The target was the ribonuclease P protein component from Candidatus Uhrbacteria bacterium.

Target sequence: MVPKENRLRKREDFDRIWKQGRSRHGKLLGLRFAPNQDKVGRCGIMVGLKVSKRATRRNHLRRRIREALRREFLPILGAFDVIIMAHPQSAGASYVDIKKELAFLFGKAGLFKKSS

Starting minibinder: VKEEIKEVRKLLDEVDEMQDIVAKEAVKNSGEGNIPFWAFIQYDPEYAGSKEPYKKEDKEEVKILEEIFWELNEIDYKLEDILYELEEIEKAQ

Folding the sequences together gives this model.
């Protein structure tokens, strides 16, 4: 479960990120992101029909992405709003595959907190 | 508690199916080149191009569908919170 303070949930925030954000893409996932100025990092996850026609499969993938975010990335995410988009190739991805791709994409995009 | 977990997972699936229906209807009602990003991503998740699908104005039907889509998103978060609590109870047993 993503903590309440780390949830990207409002339409207006998604619209802003889409309009003003930047993108990075890997084989399994894509990111669209924008800074949120002194806020904690927030994530939203979008998994659509091209990944799977079955809602159970899409929800299973969404839960794996959410768990990786909660355990590995949200604690170290800087002040960014991030939309995570699943590519069709992620349909069969393991938790380890998702974790590696998120680490790569977040690192490439410069989204992690800096050490103080 | 196992039965309740299964029921909540079914509800999450139903929310996702409703969002699919809403997105498909938005695509139908938007015409090419006016598809809102939330419907486009749900319908075609590989969209990653530099093309900006954001549009300035929507038909009234599409505005209503968008409201429903984002309300379903809120319901999804609530169901996930419930599911988490049920799973914690199951672990304690």
């Amino acid at each position: 479960m993503v903590p309440k303070e780390n949830r990207l949930r409002k339409r207006e925030d998604f619209d802003r990120i889409w309009k003003q954000g930047r993108s990075r893409h890997g084989k399994l996932l894509g990111l669209r992101f924008a800074p949120n100025q002194d806020k904690v990092g927030r994530c939203g996850i979008m998994v659509g029909l091209k990944v799977s026609k079955r809602a159970t499969r899409r929800n299973h993938l969404r839960r794996r992405i959410r768990e990786a975010l909660r355990r590995e990335f949200l604690p170290i995410l800087g002040a960014f709003d991030v939309i995570i988009m699943a590519h069709p190739q992620s349909a069969g991805a393991s938790y380890v595959d998702i974790k590696k791709e998120l680490a790569f994409l977040f690192g490439k995009a410069g989204l992690f907190k800096k050490s103080s | 508690v196992k039965e309740e977990i299964k029921e909540v997972r079914k509800l999450l699936d139903e929310v996702d199916e409703m969002q699919d229906i809403v997105a498909k209807e938005a695509v139908k009602n938007s015409g090419e080149g006016n598809i809102p990003f939330w419907a486009f991503i749900q319908y075609d998740p590989e969209y990653a191009g530099s093309k900006e699908p954001y549009k300035k104005e929507d038909k009234e039907e599409v505005k209503i569908l968008e409201e429903i889509f984002w309300e379903l998103n809120e319901i999804d978060y609530k169901l996930e919170d419930i599911l988490y609590e049920l799973e914690e109870i199951e672990k304690a047993q």

Every structure and outcome here came from computation rather than measurement, and real binding may differ.

## Mutant 1

The first mutant had methionine in place of the binder's Glu17, tyrosine in place of Pro45 and aspartate in place of Tyr77. It seemed, from the prediction, to bind less strongly than the incumbent, our starting design.

Tyr77 had lain against the target's Arg7 and Arg9 and hydrogen-bonded to the Leu8 backbone. Aspartate formed salt bridges with both arginines, but the Leu8 bond went, as did three salt bridges elsewhere. Met17 only grazed the target's Ala55, and Tyr45 traded the proline's contacts with target Gly48 and Lys50 for Met85, Ala86 and His87.

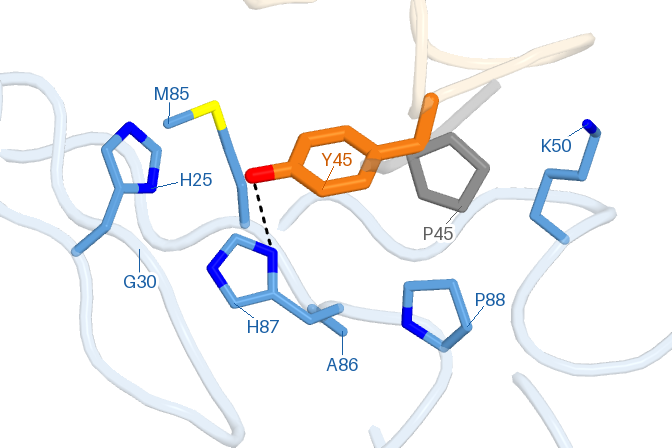
Tyrosine in place of Pro45, with the old side chain gray, the new one orange and target residues, including Lys50, Met85 and His87, blue. These views use one predicted model apiece and draw its polar contacts as dashes; the text follows the consensus of the predictions, so the two can differ.

## Mutant 2

Next came aspartate in place of Glu17, glutamate in place of Asp20 and leucine in place of Phe37. This set was predicted to underperform the incumbent.

Both new acids paired with the target's Arg58. However, Phe37 had covered target Phe14, Asp15 and Trp18, and leucine reached only Trp18. That shrunken nonpolar contact may have outweighed the added charge pairing.

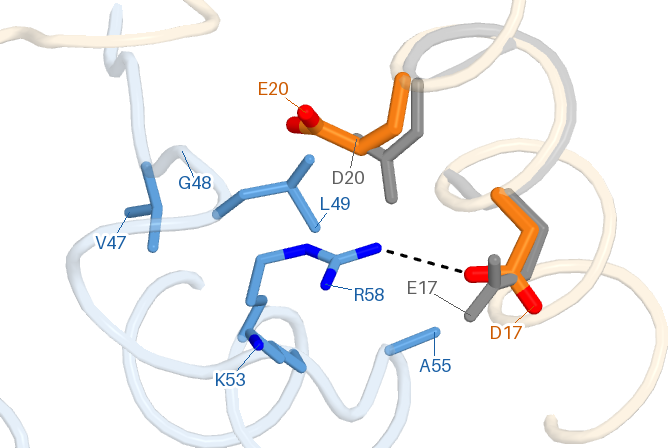
Glutamate in place of Asp20 and aspartate in place of Glu17, with target Leu49, Ala55 and Arg58.

## Mutant 3

Aspartate in place of Tyr77, now with glutamine in place of Asp81, made for a poorer predicted binder than the incumbent.

Asp77 again paired with the target's Arg7 and Arg9 while losing the Leu8 bond. Gln81 reduced a salt bridge with Arg7 to a hydrogen bond and left target Met1. Twice, then, an acid facing arginines had accompanied a decline, suggesting that the ring offered something charge could not replace.

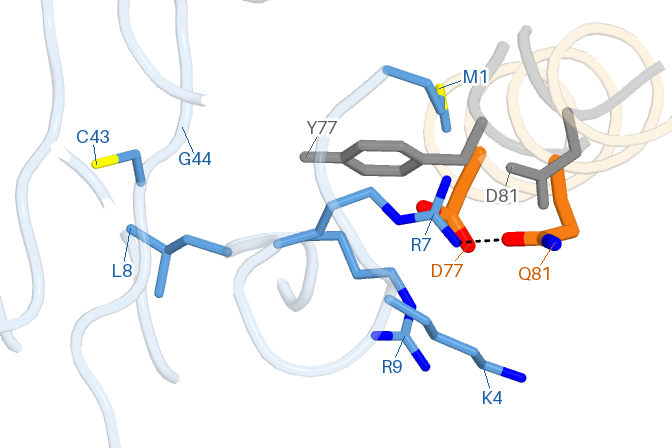
Aspartate in place of Tyr77 and glutamine in place of Asp81, with target Met1, Arg7, Leu8 and Arg9.

## Mutant 4

With isoleucine in place of Gln42 and aspartate in place of Glu80, the design was expected to outbind the incumbent. Both substitutions were carried forward.

Ile42 preserved a backbone-to-backbone hydrogen bond with the target's Leu49, and Asp80 kept the salt bridges to target Arg63 and Arg66. The binder's Tyr77 now also touched Arg66, and its Asp16 touched Asn59. Perhaps the shorter acid allowed a closer fit, but the contacts changed too little to settle it.

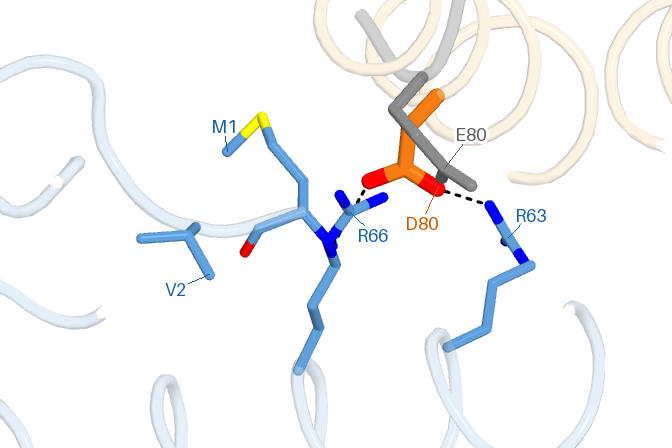
Aspartate in place of Glu80, with target Arg63 and Arg66.

## Mutant 5

We then had asparagine in place of Asp13, glutamate in place of Tyr84 and arginine in place of Glu87. The computed consequence was greatly weakened binding.

The binder shifted on the target. Asn13 kept touching target Thr56 but lost the hydrogen bonds to Thr56 and Asn59. Glu84 left target Met1 and paired with Arg70, at the price of sitting near the target's Glu67. Arg87 gave up a salt bridge to target Arg63, which a positive side chain would tend to repel.

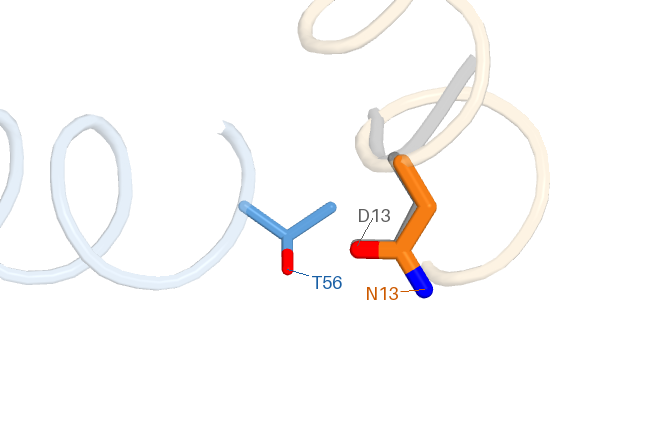
Asparagine in place of Asp13, with target Thr56 and the old binder laid onto the new pose.

## Mutant 6

For glutamate in place of Lys63, serine in place of Glu66 and isoleucine in place of Asn73, predicted affinity went up. This mutant became the incumbent.

Glu66 had paired with the target's Arg11 but sat near its similarly charged Asp15. Now Glu63 supplied the salt bridge, from a position previously without steady contact, while neutral Ser66 hydrogen-bonded to Arg11. Moving the acid plausibly kept the attraction and relieved the repulsion. Ile73 only brushed target Arg9.

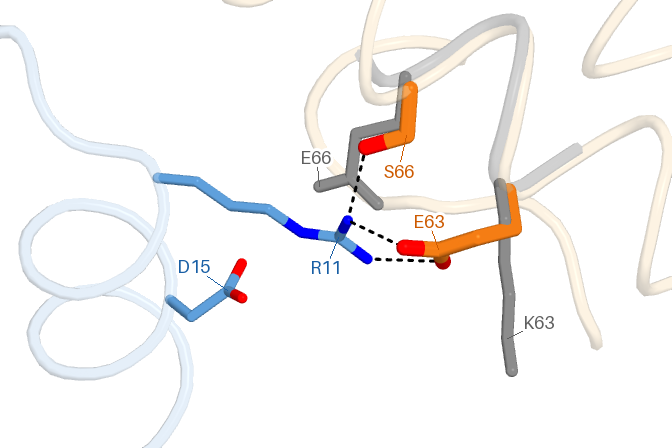
Serine in place of Glu66 and glutamate in place of Lys63, with target Arg11 and Asp15.

## Mutant 7

This mutant carried phenylalanine in place of Ile41, histidine in place of Ile42 and tryptophan in place of Tyr47. It appeared in the model to bind less strongly than the incumbent.

Larger rings brought less contact. Phe41 retained the target's Met46 and Met85 but lost Trp18. His42 kept the backbone bond but lost Met46, and Trp47 abandoned target Lys50 and Pro88 without finding another steady partner.

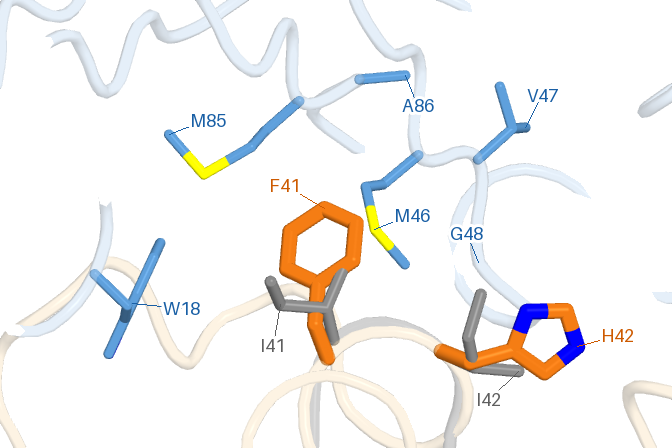
Phenylalanine in place of Ile41 and histidine in place of Ile42, with target Trp18, Met46 and Met85.

## Mutant 8

Proline in place of Asp16, isoleucine in place of Glu17 and arginine in place of Tyr84 fell far below the incumbent in predicted binding.

Asp16 had bridged the target's Arg58 and Arg62. Proline could pair with neither, and it also tends to disrupt a helix. Ile17 scarcely reached target Ala55, while Arg84 exchanged the Met1 contact for a salt bridge with target Glu67, uncomfortably near Arg70.

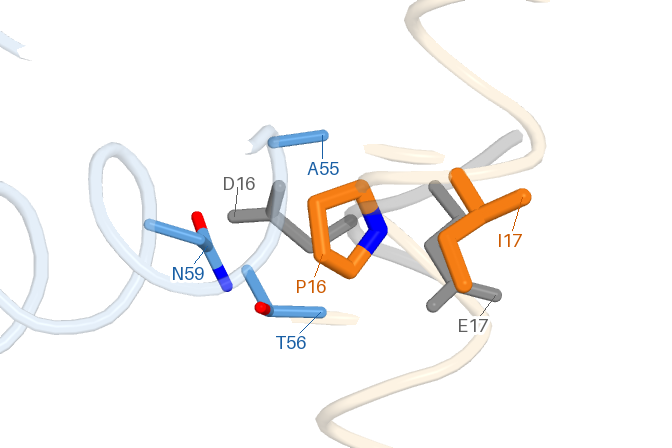
Proline in place of Asp16 and isoleucine in place of Glu17, with target Ala55, Thr56 and Asn59 and the old binder laid onto the new pose.

## Mutant 9

Threonine in place of Tyr77 and glutamate in place of Asp81 gave a much poorer binder than the incumbent, by prediction.

Tyrosine had spanned the target's Arg7, Arg9 and Arg66 while bonding to the Leu8 backbone. Little threonine touched only Arg7. Glu81 kept its salt bridge to Arg7 and reached target Met1, so the missing ring was the likelier cause.

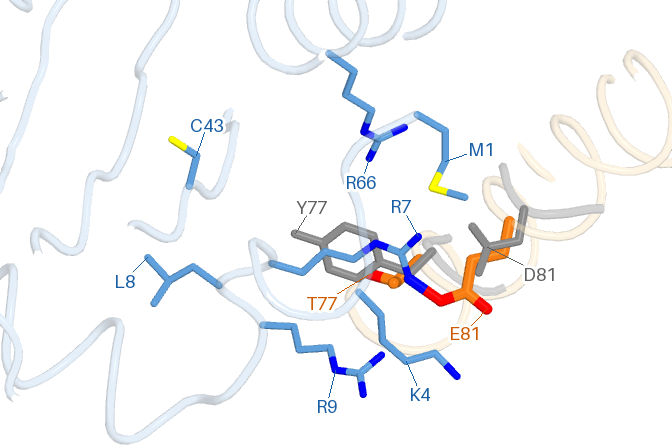
Threonine in place of Tyr77 and glutamate in place of Asp81, with target Arg7, Leu8, Arg9 and Arg66.

## Mutant 10

With arginine in place of Tyr77, lysine in place of Asp80 and isoleucine in place of Tyr84, the design was expected to trail the incumbent badly.

The model could not place this binder reliably, so no new contacts could be read. Asp80 had paired with the target's Arg63 and Arg66, and Tyr77 had sat among arginines. Two positive side chains there would probably be repelled.

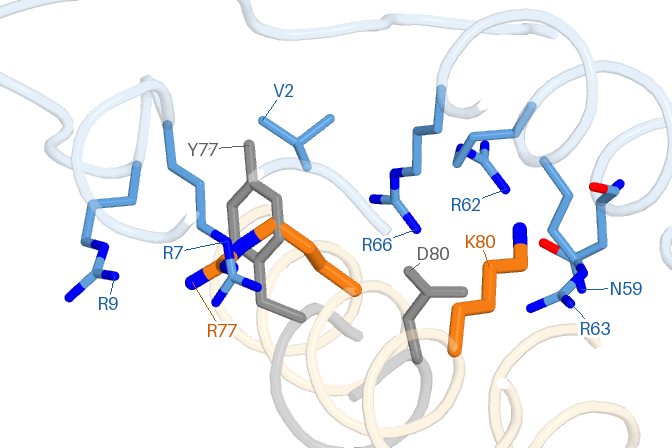
Arginine in place of Tyr77 and lysine in place of Asp80, laid onto the earlier design's pose, with target Arg7, Arg9, Arg63 and Arg66.

## Mutant 11

Here we had asparagine in place of Asp13, valine in place of Ile41 and leucine in place of Glu87. The modelled result was sharply weakened binding.

Asn13 held its hydrogen bond to the target's Asn59, though not to Thr56. The shorter Val41 no longer reached target Met85, and Leu87 forfeited the salt bridge with Arg63. These losses could not be weighed separately.

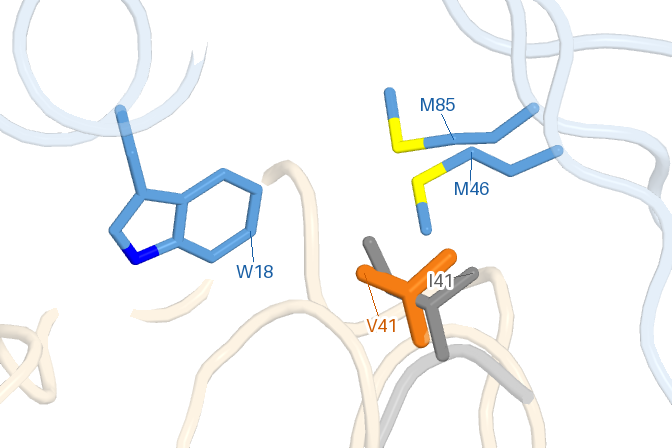
Valine in place of Ile41, with target Trp18, Met46 and Met85.

## Mutant 12

For isoleucine in place of Asp16, glutamine in place of Glu63 and glutamate in place of Asp76, predicted affinity dropped steeply.

Ile16 still touched the target but lost the salt bridges to its Arg58 and Arg62, and hydrogen bonds from binder Leu12 and Asp13 to target Asn59 vanished. Gln63 let go of target Arg11. Glu76 reached both Arg62 and Arg66, apparently too little compensation for two removed acids.

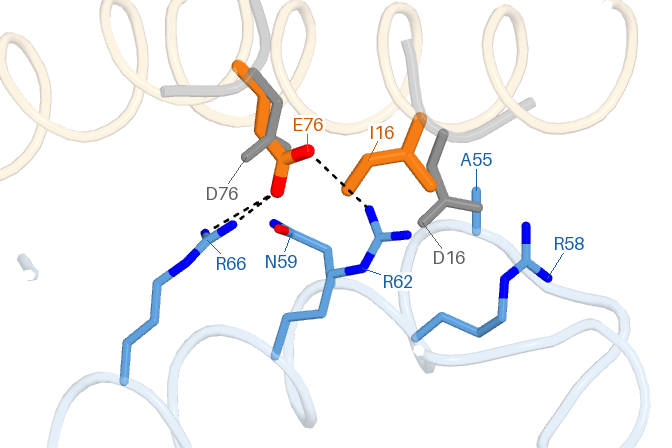
Isoleucine in place of Asp16 and glutamate in place of Asp76, with target Arg58, Asn59, Arg62 and Arg66.

## Mutant 13

The next mutant had tyrosine in place of Phe37, methionine in place of Glu63 and methionine in place of Trp70. Its computed binding was weaker than the incumbent's.

Tyr37 kept the phenylalanine's partners, and Met70 kept the target's Arg11 and Phe14 while adding Lys10. The clearest loss was Glu63's salt bridge with Arg11, although binder Tyr47 also slipped off target Lys50 and Pro88.

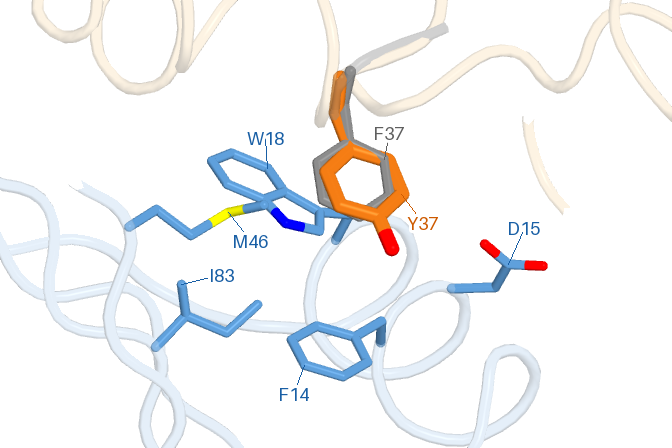
Tyrosine in place of Phe37, with target Phe14, Asp15 and Trp18.

## Mutant 14

Isoleucine in place of Trp38 and tryptophan in place of Ser66 were predicted to underperform the incumbent by a wide margin.

Trp66 leaned on the target's Arg11 without serine's hydrogen bond, and Ile38 lost a faint contact with target Met46. The binder moved, pulling its Phe37 and Ile41 off target Trp18. Either crowding at position 66 or lost support from Trp38 might have caused this.

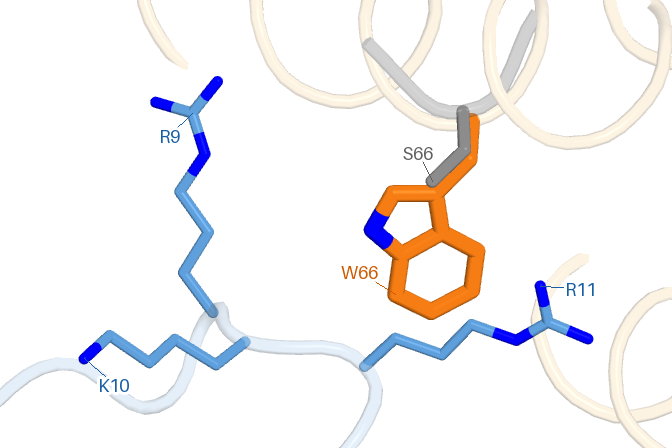
Tryptophan in place of Ser66, with target Arg9, Lys10 and Arg11 and the old binder laid onto the new pose.

## Mutant 15

Methionine in place of Asp20, methionine in place of Tyr43 and glutamate in place of Asp81 made an equivalent predicted binder, and the incumbent stayed.

Both methionines kept contact with the target's Leu49, Met20 adding Gly48 and Arg58, while binder Tyr47 lost its contacts. Glu81 again paired with target Arg7. Its tolerance here pointed further toward Thr77 as the trouble in mutant 9.

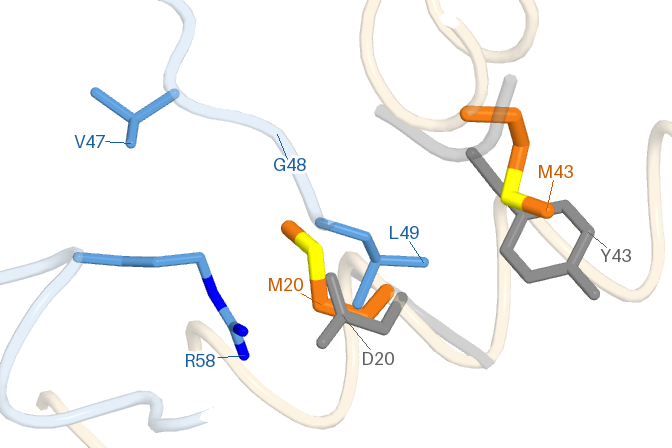
Methionine in place of both Asp20 and Tyr43, with target Gly48, Leu49 and Arg58.

## Mutant 16

With asparagine in place of Asp13, valine in place of Asp20 and aspartate in place of Ser50, the design was expected to outbind the incumbent. All three were kept.

The contacts did not explain this gain. Asn13 retained the hydrogen bond to the target's Asn59 but lost Ala55 and the Thr56 bond. Val20 lightly brushed target Leu49 and Arg58, and Asp50 had no steady partner. Still, asparagine's presence here suggested that the accompanying substitutions drove the declines in mutants 5 and 11.

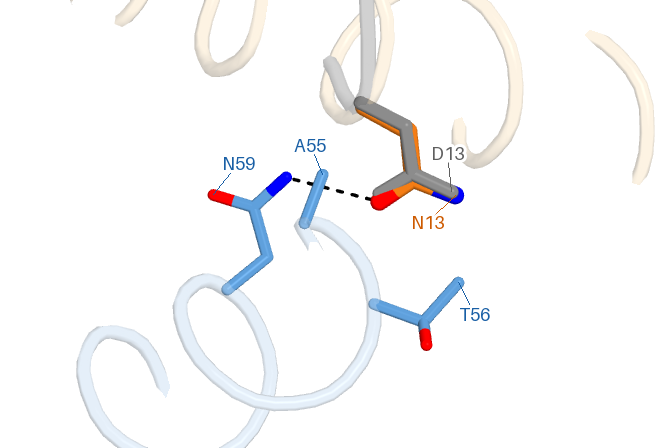
Asparagine in place of Asp13, with target Ala55, Thr56 and Asn59.

## What the target wanted

The best design overall was mutant 16, which included the substitutions of mutants 4 and 6. It was predicted to bind far better than the start, with a confidently modelled interface.

Final sequence: VKEEIKEVRKLLNEVDEMQVIVAKEAVKNSGEGNIPFWAFIIYDPEYAGDKEPYKKEDKEEVEILSEIFWELIEIDYKLDDILYELEEIEKAQ

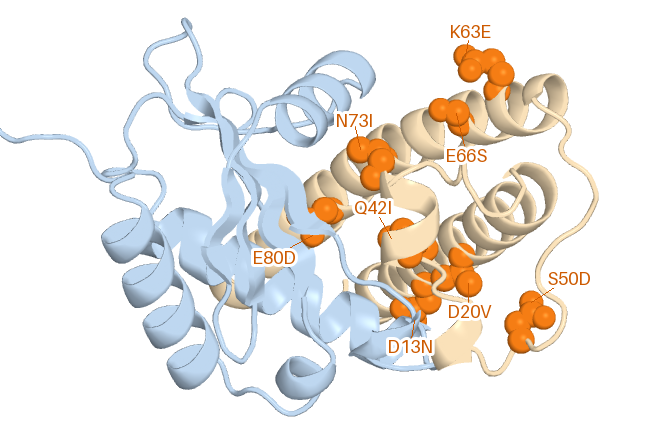
The final complex, with the target pale blue, the binder pale orange and side chains that differ from the start as orange spheres.

Because substitutions came in groups, the lessons for single positions remained inferences. The predictions favored acids facing the target's arginines: binder Asp16 toward Arg58 and Arg62, Glu63 toward Arg11, Asp76 and Asp80 toward Arg66, either acid at 81 toward Arg7, and Glu87 toward Arg63. Position 66, near the target's Asp15, was best small and neutral.

They also favored well-fitted rings and nonpolar side chains. Binder Tyr77 lay among the arginines, Tyr84 against target Met1, and Phe37, Ile41, Ile42 and Trp70 across the patch of Phe14, Trp18, Met46 and Met85. Position 13 could offer a hydrogen bond to target Asn59 without a charge, and position 20 accepted nonpolar residues.

What the predictions argued against was replacing Tyr77, even with an acid, putting positive charges opposite the arginines, removing the acid at 16, 63 or 87, shrinking or enlarging Ile41, and adding bulk at 66.